# Nanobody design against a Paracoccaceae monooxygenase

The target is a monooxygenase from unclassified Paracoccaceae, possibly a single domain of it.

Target sequence: MKKHFMCTHAFFDDDAKQAFEDASIGMTDRQIFEMMKGEKAEMLGHWRGNDDFFFCHWYAEDEDAIIDHLDKVGFNTLMNTLPNEMPIYMAHDKITDKTAEDMVKEN

Starting nanobody, numbered sequentially along the chain: QVQLVESGGGLVQAGDSLRLSCAASGRTDSIFVLGWFRQAPGKERERVASIFWDDDEADYADSVKGRFTISRDNAKRTLYLQMNTLKPEDTAVYYCAANDGRFRIYWGQGTQVTVSS

A model of the two together, with the target as the first chain:
Amino acid sequence: MKKHFMCTHAFFDDDAKQAFEDASIGMTDRQIFEMMKGEKAEMLGHWRGNDDFFFCHWYAEDEDAIIDHLDKVGFNTLMNTLPNEMPIYMAHDKITDKTAEDMVKEN
Amino acid sequence: QVQLVESGGGLVQAGDSLRLSCAASGRTDSIFVLGWFRQAPGKERERVASIFWDDDEADYADSVKGRFTISRDNAKRTLYLQMNTLKPEDTAVYYCAANDGRFRIYWGQGTQVTVSS
């Protein structure tokens, strides 16, 4: 059963940040989401500003499934990742009519 | 370790057509996405078109939709860009690029396309 995670990604240094930005130049969101799609873990959201950290929403079996996929795509050479399980997930484009209590009980 | 070499650039008149080619060599079995980019003098490099290695699904910049067509021949390890109805604003150095499934990008050396009015 897959669960929702918020992952915080922190670049090791400015060189790692630049390498990430260079490798992602010109990739569309479709291409990025296809790269981040695996059997046990898939990325559902990506939020990145100008700082040395950013956030991704993952839907995965567990934290190890996320870290394994990130290793496969090369993230772990550029950044540390801290997954946090989020048993309460609500998104405006994904209305479920469930309460937060309902969501906690399902996990 | 993917090497990319572009060819087919040149000087043409507005309204003409050109076809660019990009030969890929090395570890081409790792390629996830192939693309064409361009950079005009004093401007940032921009994506023109891209295509999945294993799928015919392609994406185009709005400025080239309906005029340019990206295609590939995996057996020949070659990426193409058919450029029709060229305009002076298409003048740029065109680069072939490959993204692998490990978040790495490889660039060709570029080929100049100049469209005179």

All structures and effects described here come from computational predictions of the interface, not from measurements.

## Variant 1

What happens when the nanobody takes V33E in CDR1 and R102W in CDR3?

Prediction: Binding is much weaker. In the starting design, V33 rests against target Q31 and R102 hydrogen-bonds to the backbone of target K72. The variant has no reliable placement, and either change could be responsible.

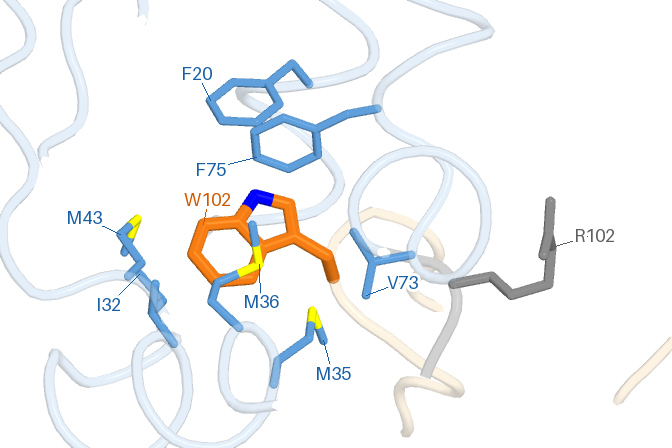
R102W, overlaid on the earlier pose, near target F20, M35 and V73, with the old side chain gray, the new one orange and target residues blue. These views use one predicted model apiece and draw its polar contacts as dashes; a bond that most other predictions lack is treated as absent in the text.

## Variant 2

How does I105N in CDR3 compare with the starting design?

Prediction: Binding is reduced. I105 lies against target A23, whose methyl group offers asparagine no hydrogen-bonding partner. The new pose is uncertain, but this position probably prefers a nonpolar side chain.

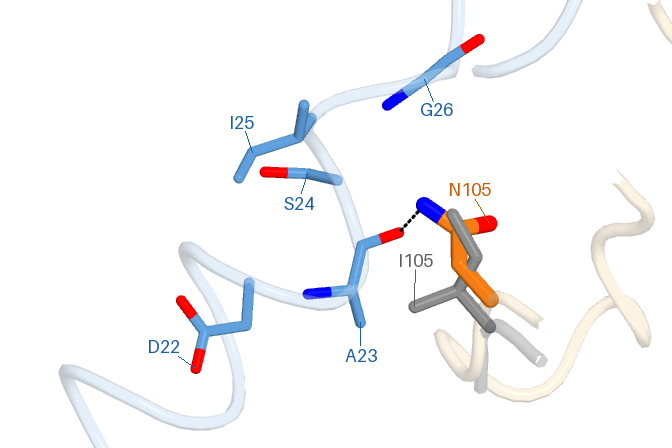
I105N beside target D22, A23 and I25.

## Variant 3

What follows from pairing F52Q in CDR2 with R102M?

Prediction: The calculation disfavors the pair and leaves its pose unresolved. Glutamine removes a ring that lies across target R30, Q31 and E34, while methionine cannot donate arginine's hydrogen bond to target K72. Either loss may matter.

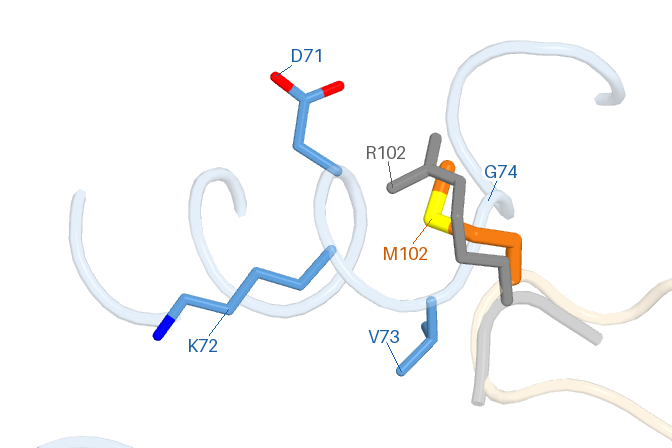
R102M near target D71, K72 and V73.

## Variant 4

How do F32I in CDR1 and D100N in CDR3 fare?

Prediction: They are expected to reduce affinity sharply. F32 covers target E34 and M35, which a smaller isoleucine may do less well, whereas D100 only grazes M35. With two changes and no trustworthy pose, the cause remains open.

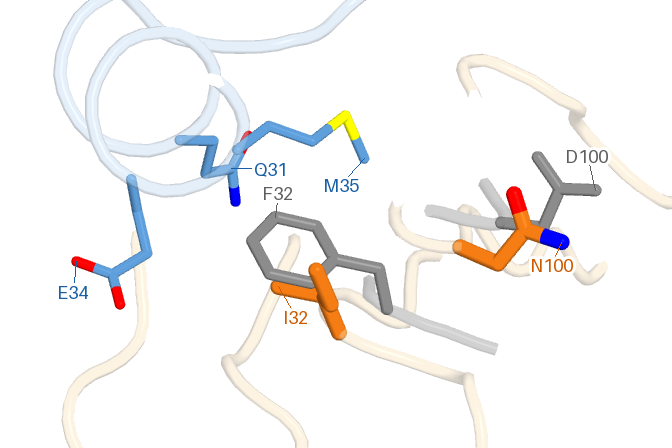
F32I and D100N with target Q31, E34 and M35.

## Variant 5

What is the effect of N99E with F103V, both in CDR3?

Prediction: Binding is far weaker. N99 hydrogen-bonds to the backbone of target A23 and touches M27, while F103 nestles among target F20, A23, S24, M35 and F75. The geometry is uncertain, but glutamate lacks asparagine's donor group and valine probably underfills that pocket.

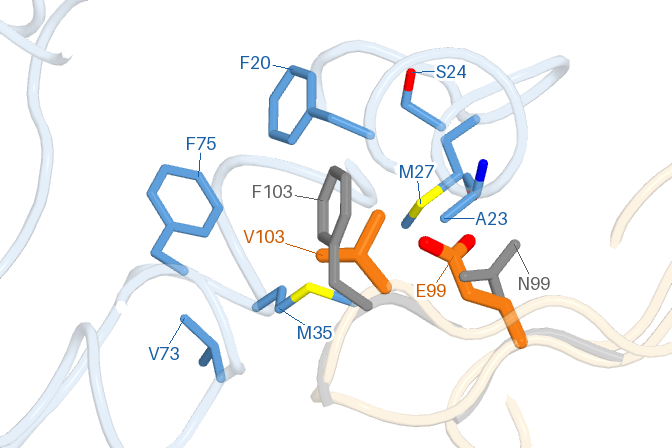
F103V and N99E, overlaid on the earlier pose, with target F20, A23, M27 and F75.

## Variant 6

What if F32W is combined with R102H?

Prediction: Binding is reduced, with no dependable model of the complex. Tryptophan enlarges the ring that sits on target E34 and M35, and histidine may be too short to reach the backbone of target K72. Their effects cannot be separated.

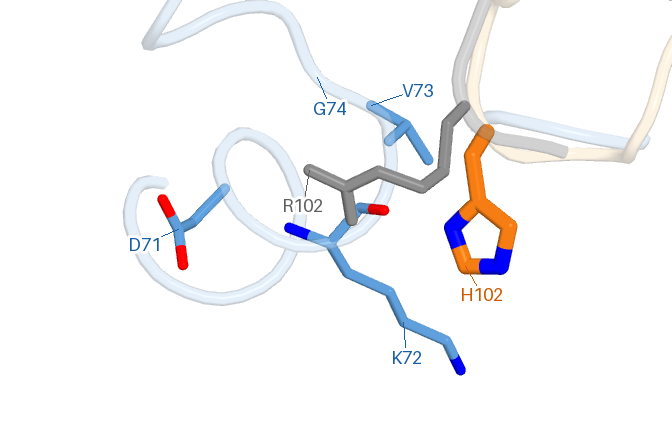
R102H near target K72, V73 and G74.

## Variant 7

How do the neighboring CDR3 changes F103H and R104I affect the design?

Prediction: The calculation strongly disfavors them and finds no convincing pose. R104 only skims target A23, so the likelier cause is replacing F103 with a smaller, polar ring in a largely hydrophobic pocket, although neither change is tested alone.

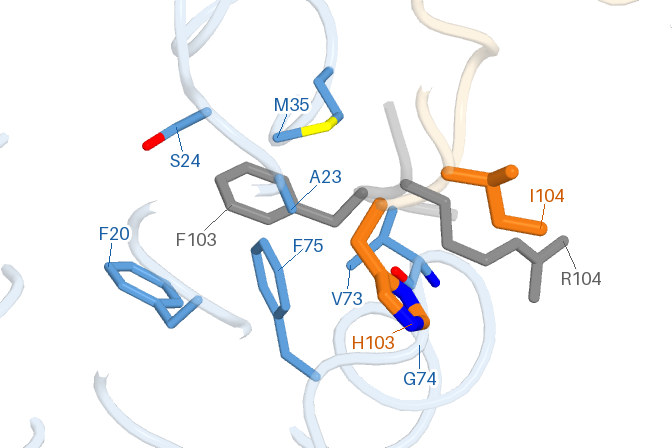
F103H and R104I with target F20, A23, M35 and F75.

## Variant 8

What comes of F32R together with E57D in CDR2?

Prediction: Binding is weaker. Arginine replaces the aromatic surface against target E34 and M35, and the shorter aspartate may strain the salt bridge between E57 and target R30. The pose is too uncertain to confirm either idea.

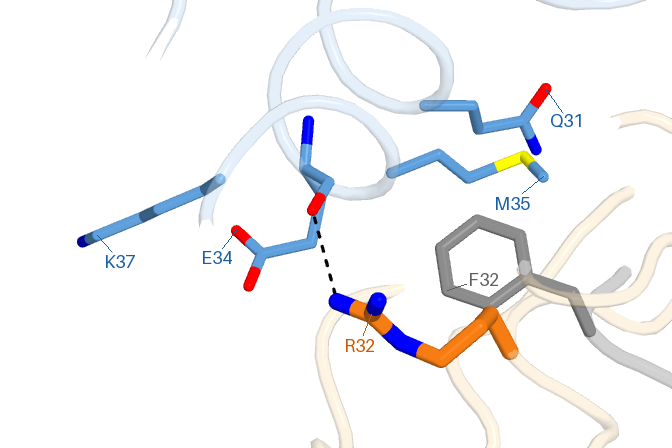
F32R near target Q31, E34, M35 and K37.

## Variant 9

What does N99D do by itself?

Prediction: It is expected to reduce affinity. Aspartate matches asparagine in size but cannot normally donate a hydrogen bond to a backbone carbonyl, such as that of target A23. No firm pose emerges, so a lost bond is an inference.

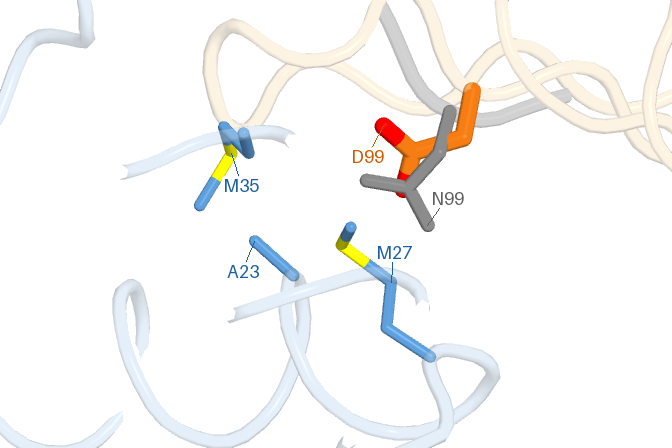
N99D with target A23, M27 and M35.

## Variant 10

How does S50A in CDR2 fare?

Prediction: Binding is reduced. Alanine removes the hydroxyl through which S50 hydrogen-bonds to target Q31. Although the variant cannot be placed reliably, this isolated change suggests the small polar contact is useful.

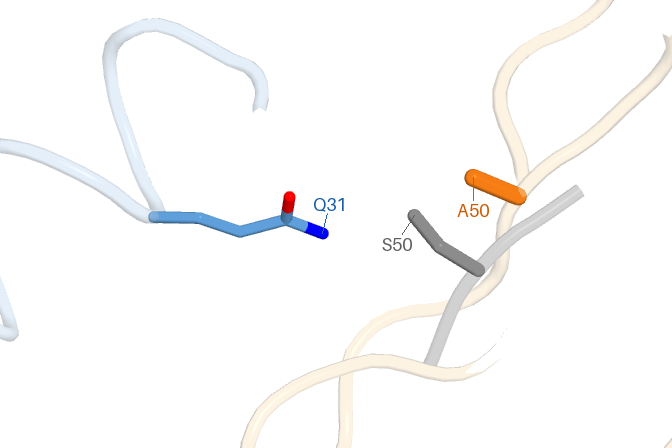
S50A beside target Q31.

## Variant 11

What is the effect of D100Q alone?

Prediction: Binding is much weaker, and the pose is unsettled. D100 makes only a glancing contact with target M35, so the contacts do not explain the drop. An effect on the shape of CDR3 is possible.

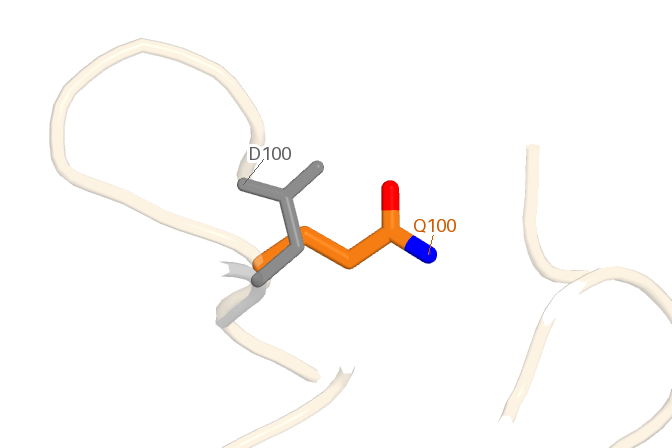
D100Q overlaid on the earlier pose, with no target residue close enough to draw.

## Variant 12

What happens with E57Y and I105L together?

Prediction: Binding is improved. Y57 gives up the salt bridge to target R30 but hydrogen-bonds to it and lies against it, a pairing that suits an aromatic ring and arginine. L105 stays nonpolar and lightly brushes target D22, A23 and I25. Neither earns the credit alone, and both carry forward in the best design so far.

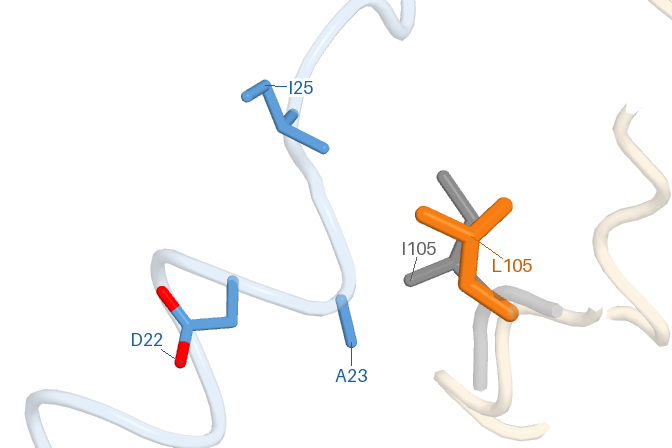
I105L with target D22, A23 and I25.

## Variant 13

How does the best design so far respond to F52H, N99Y, R102E and L105F?

Prediction: The set is expected to reduce affinity greatly and yields no credible pose. It alters the ring on target R30, Q31 and E34, adds bulk at two positions beside target A23, and removes the donor to target K72. No single cause can be identified.

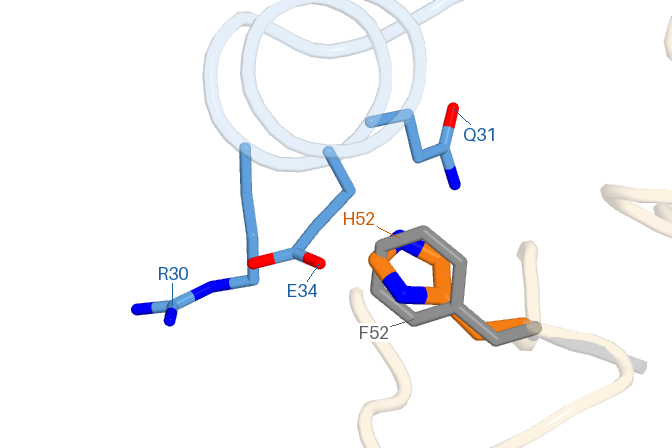
F52H, overlaid on the earlier pose, with target R30, Q31 and E34.

## Variant 14

What does N99H do to the best design so far?

Prediction: Binding is much stronger. H99 keeps the hydrogen bond to the backbone of target A23 and the contact with M27, and adds a bond to the backbone of target I25. Nanobody F32 also gains contacts with target M27 and Q31, as does framework F37 with target I25. Histidine's compact ring, with two nitrogens, appears well matched to this junction of helix and loop. N99H is kept.

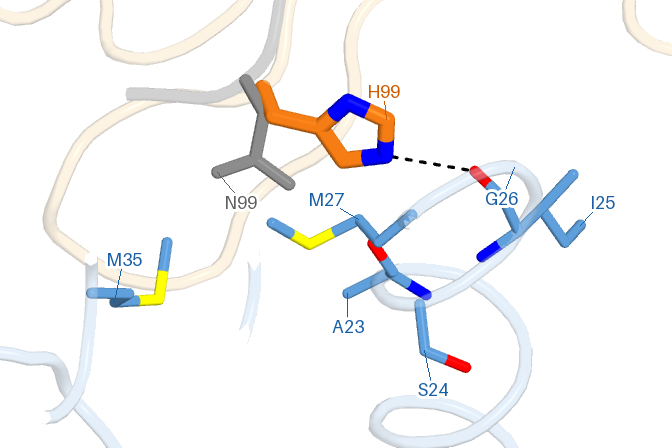
N99H with target A23, I25, G26 and M27.

## Variant 15

How do Y57F, G101E, R102K and F103V compare with the best design so far?

Prediction: Binding is greatly reduced. F57 still touches target R30 but loses the hydrogen bond. E101, like glycine, only grazes target K72 and V73, and K102 retains the backbone bond to K72 but not the one R102 now makes to target D71.

V103 keeps a backbone-to-backbone bond with target V73 and touches A23, G74 and F75, but loses F20, S24, M27 and M35. Nanobody L105 and W107 also lose their packing against target A23 and I25, respectively. The underfilled pocket is a plausible main cause, though it is not isolated.

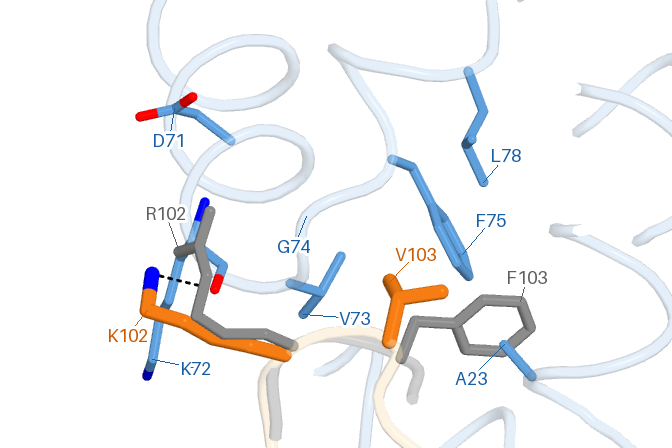
F103V and R102K with target A23, D71, K72, V73 and F75.

## Variant 16

What results from S30D in CDR1 with D100T, F103W and R104Q in CDR3?

Prediction: The calculation favors this set over the best design so far. W103 retains phenylalanine's contacts, reaches target I32 and M36, and hydrogen-bonds to the backbone of target F20, as its indole NH allows. Nanobody position 30 still has no steady contact, while T100 and Q104 remain marginal at target M35 and A23. Nanobody F32 loses its contacts with target M27 and Q31.

Fuller occupation of the pocket is the likeliest explanation, but the four changes are only tested together. All are kept.

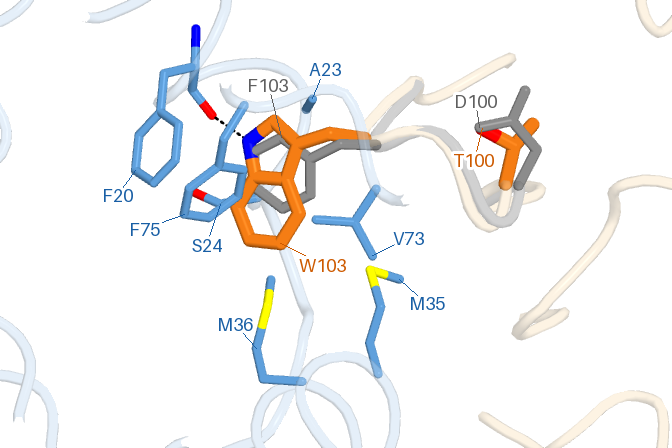
F103W and D100T with target F20, M35, M36 and F75.

## Variant 17

What follows from adding V33N, H99I, G101M and L105M to the best design so far?

Prediction: Binding is far weaker, with no well-defined pose. Isoleucine cannot reproduce H99's hydrogen bonds to target A23 and I25, a likely cost. The other changes may contribute, since V33 touches target Q31, L105 rests on target A23 and I25, and G101 skirts target M35, K72 and V73.

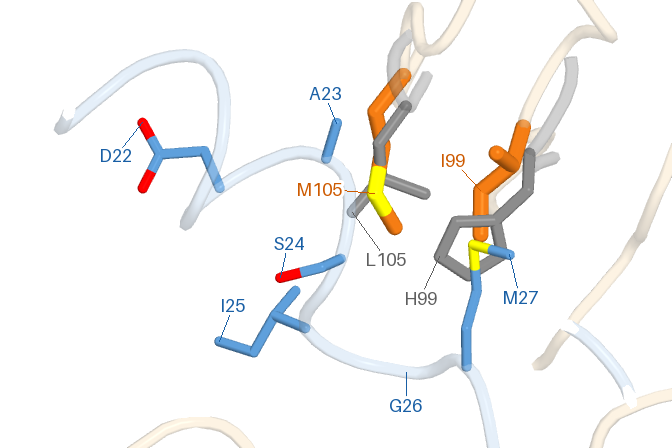
H99I and L105M with target A23, I25 and M27.

## What the predictions favor

The best design overall is variant 16, carrying S30D, E57Y, N99H, D100T, F103W, R104Q and I105L. Its interface is confidently modelled, and its predicted binding is much stronger than that of the starting design.

Final sequence: QVQLVESGGGLVQAGDSLRLSCAASGRTDDIFVLGWFRQAPGKERERVASIFWDDDYADYADSVKGRFTISRDNAKRTLYLQMNTLKPEDTAVYYCAAHTGRWQLYWGQGTQVTVSS

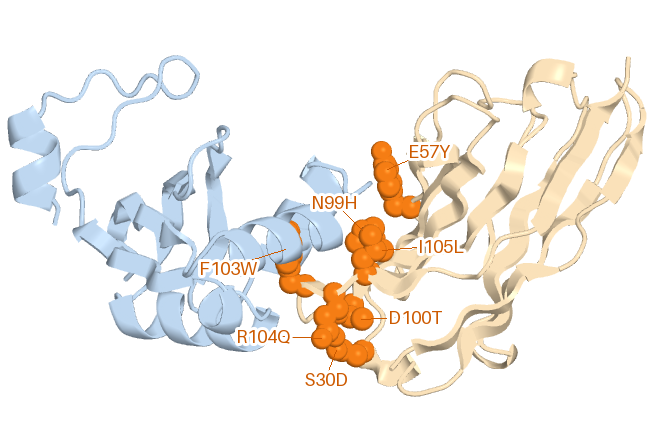
The final complex, with the target pale blue, the nanobody pale orange and side chains that differ from the start shown as orange spheres.

In CDR3, the predictions favor a large aromatic at 103, with tryptophan filling the pocket lined by target F20, I32, M35, M36 and F75. They favor histidine at 99 for the backbone of target A23 and I25, the only improvement traced to a single change. Position 105 appears to suit leucine or isoleucine against target A23, and every variant replacing R102, which bonds to the backbone of target K72, is disfavored, though none changes it alone.

Along the target helix bearing R30, Q31, E34 and M35, the favored design keeps F32, V33, F52 and the S50 hydroxyl, with tyrosine at 57 against target R30. Framework F37, R47 and W107 cover the loop at target I25 and G26, and D59 meets target T28, though none of these is varied.

The calculations argue against an acid at 99, asparagine at 105, alanine at 50 and glutamine at 100, although threonine at 100 is part of the best design. On the evidence of combined changes, small or polar replacements for the large ring at 103 are also best avoided.